# Minibinder design against a DUF3368 domain-containing protein

The target was a DUF3368 domain-containing protein from Spirochaetota, possibly just one domain of it.

Target sequence: MIIIADSSPLIALAILDQLQLLTHYFDNVFIPYAVYEEVCSDDKPHYKKLKIFLTEKVVDVKNKYMVIALNERIDMGESQAITLALESNADFILLDDLKARKTAIRYGLKVIGSLGILLSAKKEGKIKSLSDVIQILMKNNIRLSDKIISDVLKEAGEID

Starting 72-residue minibinder: SIDEAVDRAAARAEEELRRRLGREPVPSEIQEFLARQGFTPEQIARFARRRGMPVFIPYRGRLVMLLWYNAQ

Structure prediction before any mutation:
């Protein structure tokens, strides 16, 4: 029961202090080195809590040629995350970026977004208001698709 | 066709769930109804994509919302 995580969703969950949702829902959370560099460098916001959460979760990507090929269209963190997900037969990949999502889907990967994790938490009563959580993310410059926002709020019973 | 059968079952799901719940059903409730009718995850996912609704799949006794894109 493996999920591979990209940088943006990890930052979003760190902003919300909800990184534990990943280990609640999935037995194994792994990231490639490029994602670790992107979120855990000493100049990054929330790096201390991300370092603690990501302890012993970094896995090296073996197929360097696939990473290079993917990196022609998507960034390095995403390229390594997709490659790692394929190599490890991951059940899911955690991605928010549209281009990276399209790429992952073409390779047969199942994509979950940050708002999908939060929707599950709302349905289980771990979050009282998904609307408030989305507002916090937007105040912190997290870009969210209007369609995905609408879909999750309808599912949560917070809009019609 | 299979798509027509799924569409008919989804219409029944909407009617029955509306009566039971006293509100419009959400996509996950419709898709769960279709699964209980014996439609495969592939058939249900295809239905959801055609209707522009989020795709839900079962995972460890929960429904998980998958992201999808509109390049059909």
């Amino acid at each position: 029961m493996i999920i591979i995580a990209d940088s943006s969703p990890l930052i979003a969950l760190a902003i919300l202090d909800q990184l534990q949702l990943l280990t609640h829902y999935f037995d194994n959370v792994f990231i490639p080195y490029a994602v670790y560099e992107e979120v855990c460098s000493d100049d990054k916001p929330h790096y201390k809590k991300l370092k603690i959460f990501l302890t012993e979760k970094v896995v090296d990507v073996k197929n360097k040629y696939m990473v290079i090929a993917l990196n022609e269209r998507i960034d390095m963190g995403e390229s390594q995350a997709i490659t790692l997900a394929l190599e490890s037969n991951a059940d899911f990949i955690l991605l928010d970026d549209l281009k990276a999502r399209k790429t992952a889907i073409r390779y047969g990967l199942k994509v979950i977004g940050s708002l999908g994790i939060l929707l599950s938490a709302k349905k289980e009563g771990k979050i009282k208001s998904l609307s408030d959580v989305i507002q916090i993310l937007m105040k912190n410059n997290i870009r969210l698709s209007d369609k995905i926002i609408s879909d999750v709020l309808k599912e949560a019973g917070e809009i019609d | 066709s299979i798509d027509e059968a799924v569409d008919r079952a989804a219409a029944r799901a909407e009617e029955e769930l509306r009566r039971r719940l006293g509100r419009e059903p959400v996509p996950s409730e419709i898709q769960e109804f279709l699964a209980r009718q014996g439609f495969t995850p592939e058939q249900i996912a295809r239905f959801a994509r055609r209707r522009g609704m989020p795709v839900f799949i079962p995972y460890r006794g929960r429904l998980v919302m998958l992201l999808w894109y509109n390049a059909q």

The site combined target strand residues (Phe92, Lys110, Val111, Ile112) with helical ones (Arg101, Ile105, Leu119, Ile148, Asp151, Glu155). The binder met it mainly through two strands and the loop that followed, while binder Val26 and Ser28 reached target Glu155.

All structures and binding effects here were predicted by computation, not measured. Each trial changed binder residues in the baseline, the best design up to that point.

## Trial 1: W68E

W68E was predicted to stabilize the complex and became the baseline. In the binder's terminal loop, Glu68 still rested against target Ile105 but lacked the tryptophan's backbone hydrogen bond to target Arg101. Binder Gly52 also lost its bond to target Lys147. These contacts did not explain the gain, though an acid may have suited the region around the target's basic Arg101 and Lys102.

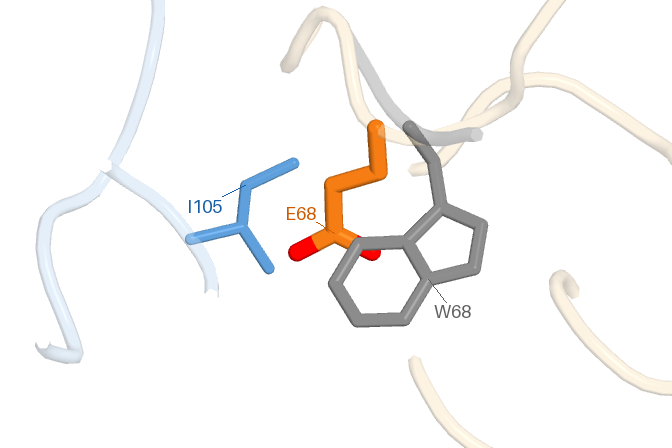
W68E beside target Ile105, with the old side chain gray, the new one orange and target residues blue. Throughout, dashed lines are the polar contacts of just the one model drawn; the text counts only contacts that most of the models share.

## Trial 2: E68G

E68G gave a predicted loss. Where the glutamate had leaned on target Ile105, glycine only grazed it and Arg101. Removing the charge or making the loop more flexible could have been responsible.

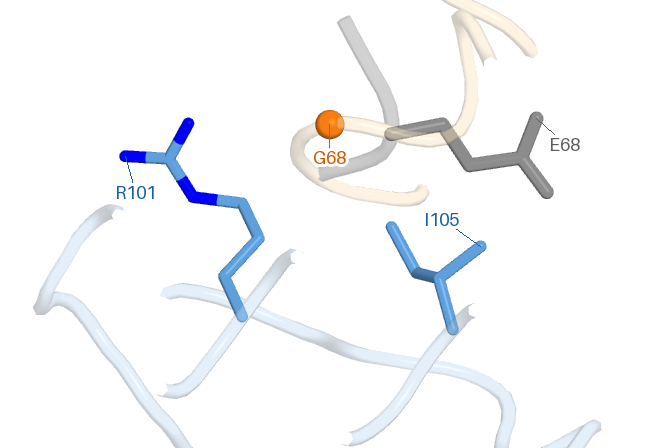
E68G with target Arg101 and Ile105.

## Trial 3: P41E + F56Q + Y59L + N70D

P41E + F56Q + Y59L + N70D was predicted to destabilize the complex severely, and no reliable binding mode emerged. The binder's first strand lost two rings: Phe56 had covered target Leu119 and Glu155, and Tyr59 target Met1, Phe26 and Phe92. These swaps were likelier causes than those at Pro41 and Asn70, which had made little or no contact.

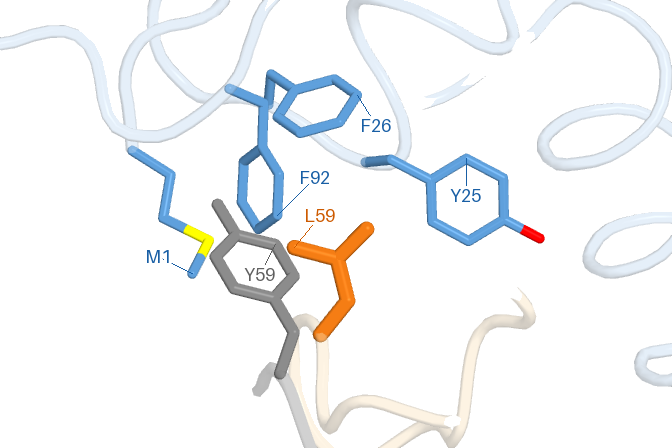
Y59L with target Met1, Tyr25, Phe26 and Phe92.

## Trial 4: Y59D + L66K + E68K + N70Q

With Y59D + L66K + E68K + N70Q, the modelled interaction got much weaker and the binder's placement became uncertain. Charges replaced binder Tyr59 and Leu66, both of which had lain against target Phe92, and the charge at position 68 was reversed. Burying charge against an aromatic surface is costly, but no single swap could be blamed.

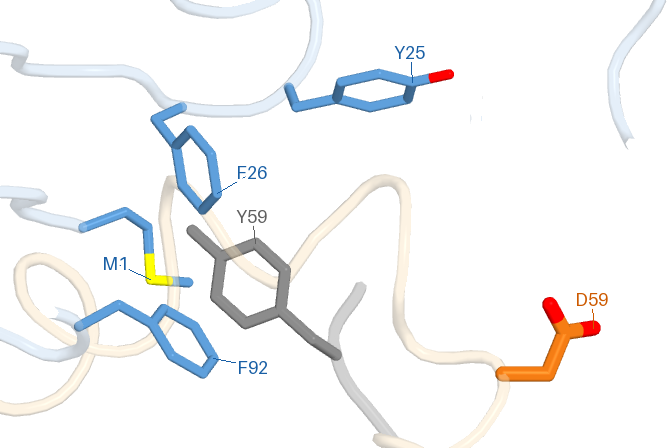
Y59D overlaid on the baseline pose, with target Met1, Tyr25, Phe26 and Phe92.

## Trial 5: F56G + L67F + E68Q + Q72R

F56G + L67F + E68Q + Q72R brought a large predicted loss. The binder shifted, and Gly56 made no lasting contact. Binder Leu67 had sat against target Arg101, Gly113 and Ile148, sharing a backbone hydrogen bond with Val111. Phe67 gave up that bond and moved toward target Leu119 and Glu155, perhaps filling the space Phe56 had vacated. Binder Gln68 and Arg72 only brushed the target.

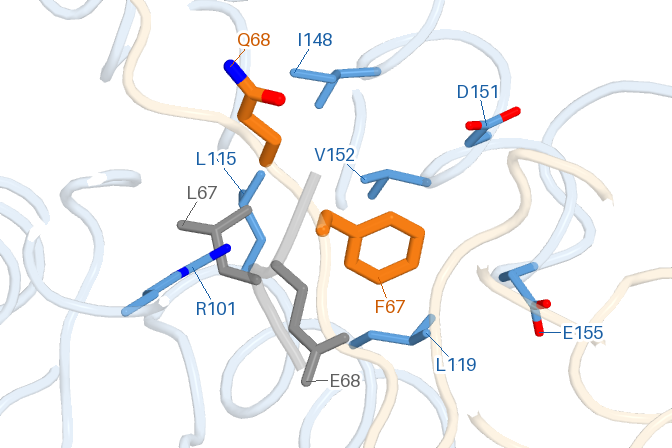
L67F and E68Q, with the old binder overlaid on the new pose, near target Arg101, Leu119, Ile148 and Glu155.

## Trial 6: R12A + V26T + I57Q + R62S

R12A + V26T + I57Q + R62S was predicted to be very harmful, and the model could not place the binder with confidence. Polar glutamine replaced binder Ile57, which had nestled against target Phe92 and Lys110. Binder Val26, next to target Glu155, also turned polar, and the arginine that had paired with target Glu124 was removed. Their separate effects were unresolved.

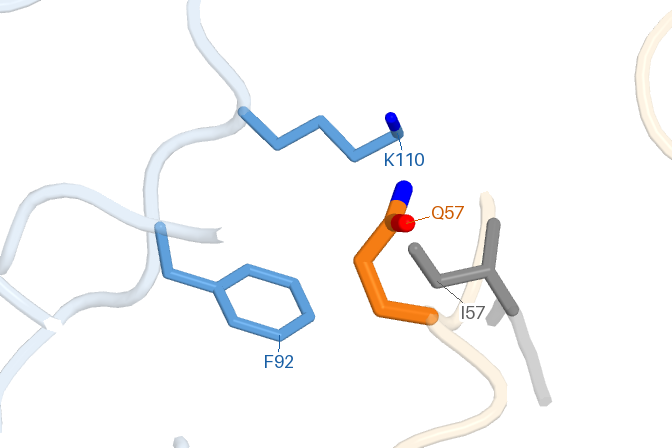
I57Q overlaid on the baseline pose, with target Phe92 and Lys110.

## Trial 7: L66K

L66K alone was predicted to impair binding severely, leaving no dependable pose. Binder Leu66, just beyond the second strand, had packed against target Phe92. Lysine probably fitted that nonpolar surface poorly and may have been repelled by nearby target Lys110. This swap could by itself have accounted for trial 4.

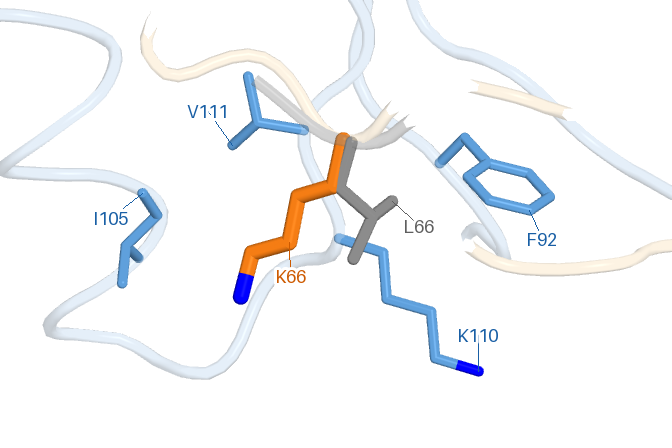
L66K with target Phe92, Ile105, Lys110 and Val111.

## Trial 8: P54N + I57W + Y59E + L67F

The modelled interaction got far weaker with P54N + I57W + Y59E + L67F. Binder Asn54 gained a hydrogen bond to target Asp151, and Glu59 a salt bridge to target Lys110. However, position 57 lost target Phe92, position 59 lost target Phe26, and Phe67 kept only the backbone bond to target Val111. The new polar contacts apparently could not repay the lost packing.

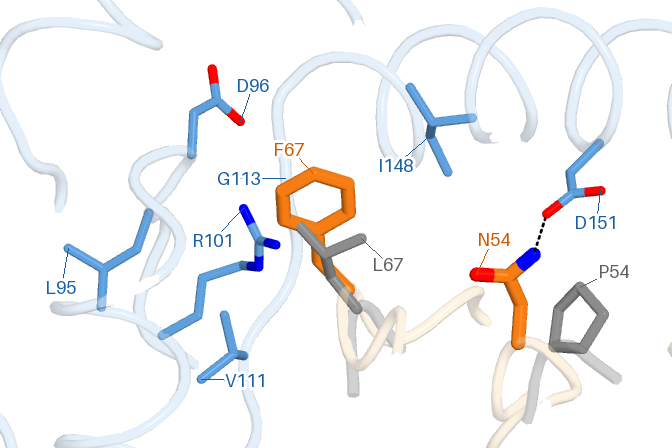
L67F and P54N with target Arg101, Val111, Ile148 and Asp151.

## Trial 9: G52K + R60V + L67M + Y69F

G52K + R60V + L67M + Y69F was predicted to be strongly destabilizing, with no trustworthy arrangement of the complex. The swaps removed binder Arg60's salt bridge to target Asp27 and the hydroxyl of Tyr69, which in the baseline was hydrogen-bonded to target Asp151. They also replaced the well-packed Leu67 and a loop glycine near target Lys147. Any of these could have contributed.

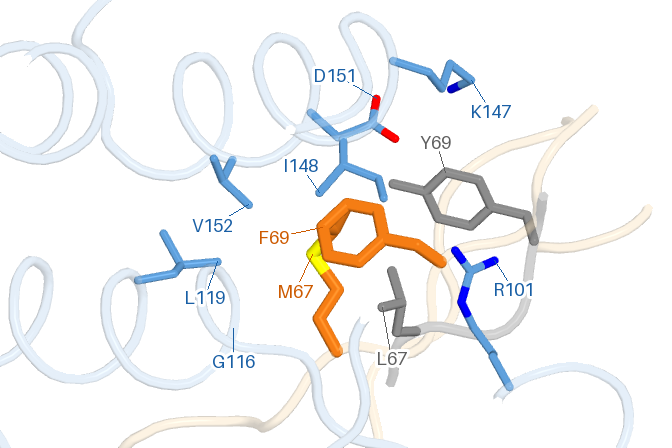
L67M and Y69F overlaid on the baseline pose, with target Arg101, Lys147, Ile148 and Asp151.

## Trial 10: M65L + L67A + E68F + N70D

A large predicted loss followed M65L + L67A + E68F + N70D. Binder Leu65 touched target Ile112 rather than the methionine's partners, Leu119 and Val152. Ala67 lost the leucine's packing and its backbone bond to target Val111, while Phe68 and Asp70 hardly reached the target. Thinner packing was a plausible cause, even though binder Gly52 regained its bond to target Lys147.

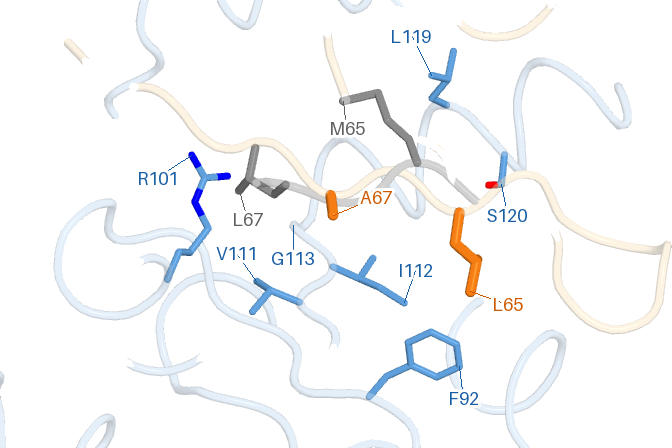
L67A and M65L with target Arg101, Val111, Ile112 and Leu119.

## Trial 11: I57M

I57M was predicted to be harmless but no improvement, so the baseline stayed. The methionine kept contact with target Lys110 and lost Phe92, while binder Tyr59 gained a hydrogen bond to the backbone of target Tyr25. This strand position seemed to have room for another nonpolar shape.

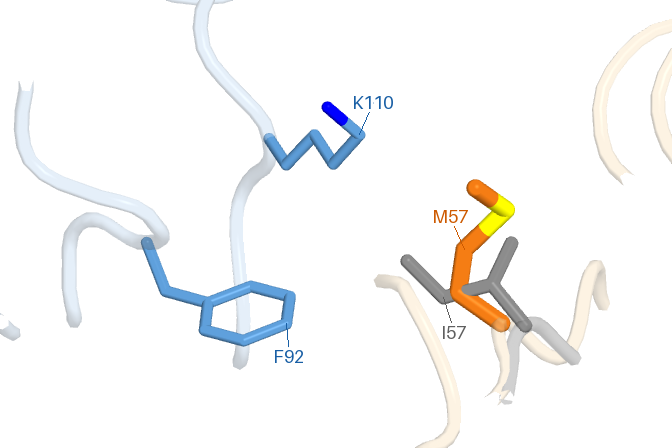
I57M with target Phe92 and Lys110.

## Trial 12: S28N + L63R + L67A + A71R

S28N + L63R + L67A + A71R was predicted to impair binding greatly, and no convincing pose was found. Binder Ser28, in the second helix, had been hydrogen-bonded to target Lys123 and Glu155, a fit that a longer asparagine might have upset. Alanine again removed the bulk at position 67. The two arginines replaced residues with little or no target contact.

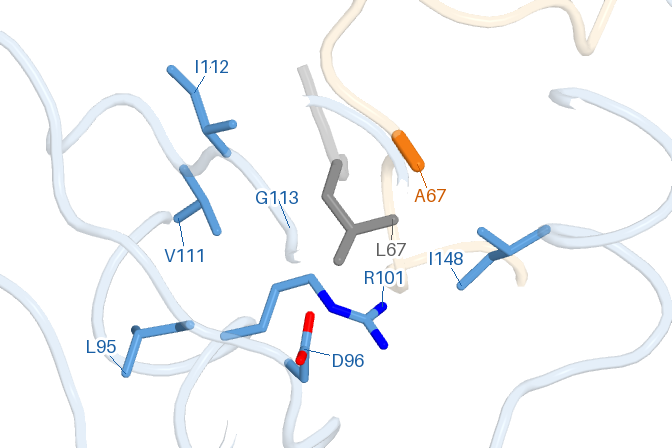
L67A overlaid on the baseline pose, with target Arg101, Val111, Gly113 and Ile148.

## Trial 13: R60F + R62L + L66R + E68K

With R60F + R62L + L66R + E68K, the modelled interaction weakened sharply and the binding mode was left undefined. The binder lost the arginines that had paired with target Asp27 and Glu124, and gained positive charges at positions 66 and 68. Given trial 7, a charge beside target Phe92 was a leading suspect.

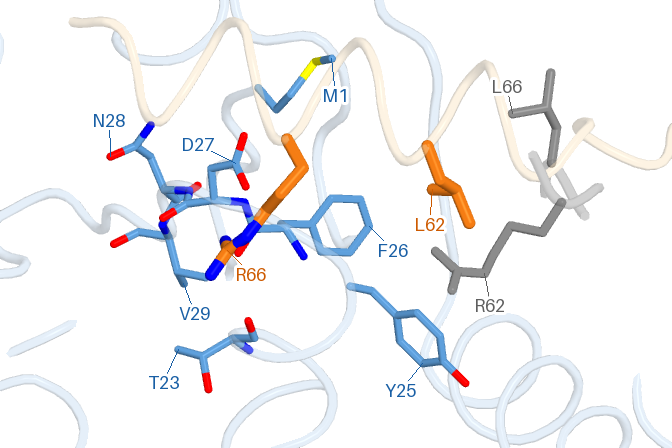
L66R and R62L overlaid on the baseline pose, with target Met1, Tyr25, Phe26 and Asp27.

## Trial 14: V26T

V26T was predicted to be harmful. Threonine lay against target Glu155 just as the loop valine had, and binder Gln72 gained a backbone hydrogen bond to target Ser145, so the contacts did not explain the loss. Replacing a methyl with a hydroxyl may have raised the cost of shedding water.

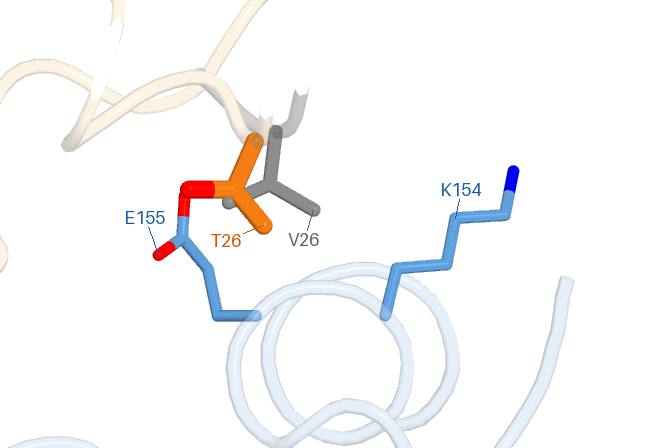
V26T with target Lys154 and Glu155.

## Trial 15: E68D

E68D left predicted binding essentially unchanged and was not carried forward. The shorter aspartate scarcely reached target Ile105. Since glycine had also lost that packing but fared worse, negative charge or backbone restraint probably mattered more here than the contact itself.

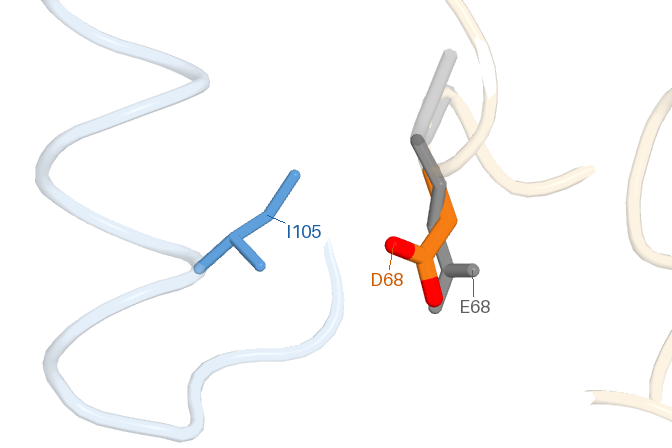
E68D with target Ile105.

## Trial 16: I57V + Y59F + R62S + L67F

I57V + Y59F + R62S + L67F was predicted to improve binding and became the baseline. Binder Val57 held target Phe92 but released Lys110, and Phe59 added target Tyr25 to the tyrosine's packing partners. Phe67 kept the leucine's contacts, added packing on target Asp96 and Val111, and formed a backbone hydrogen bond to Arg101. Ser62 gave up the salt bridge to target Glu124. Broader packing probably outweighed that loss, although no swap was isolated.

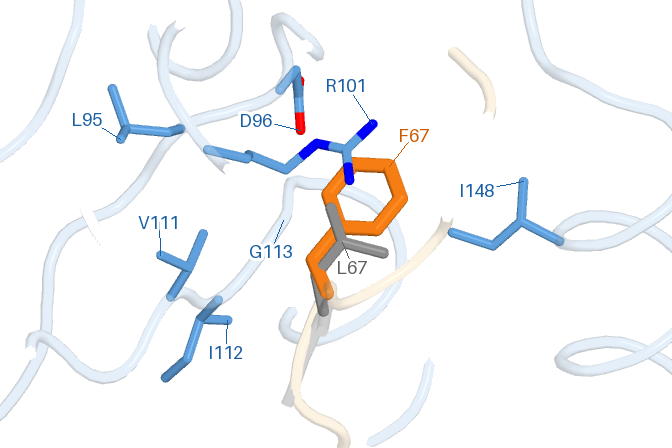
L67F with target Asp96, Arg101, Val111, Gly113 and Ile148.

## The best design

The trial 16 design was best overall, carrying I57V + Y59F + R62S + L67F + W68E. It had a confidently modelled interface and a large predicted gain over the start.

Final sequence: SIDEAVDRAAARAEEELRRRLGREPVPSEIQEFLARQGFTPEQIARFARRRGMPVFVPFRGSLVMLFEYNAQ

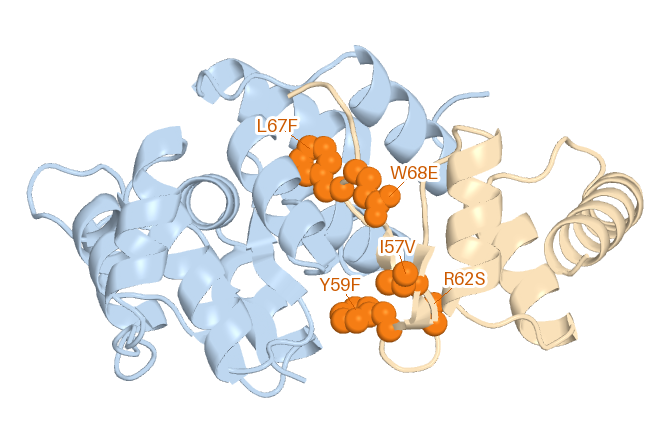
The final complex, with the target pale blue, the binder pale orange and side chains that differ from the start as orange spheres.

## What the target wants

The predictions favored nonpolar cover for target Phe92 and its neighbors: an aliphatic residue at binder position 57, an aromatic at 59, valine at 64 and leucine at 66. Binder Phe56 and Met65 covered target Leu119. Position 67 suited leucine or phenylalanine, with its backbone bonded to target Val111. Phenylalanine there also appeared in two large predicted losses, so its value seemed to depend on the surrounding swaps.

Among polar positions, the predictions favored an acid at binder 68. The best design also kept Ser28 bonded to target Lys123 and Glu155, and Tyr69 to target Asp151, but did without the salt bridge from binder 62.

The clearest swaps to avoid, each predicted to be harmful alone, were L66K, V26T and E68G. Combined swaps also argued, less directly, against removing the rings at 56 and 59 or shrinking 67 to alanine.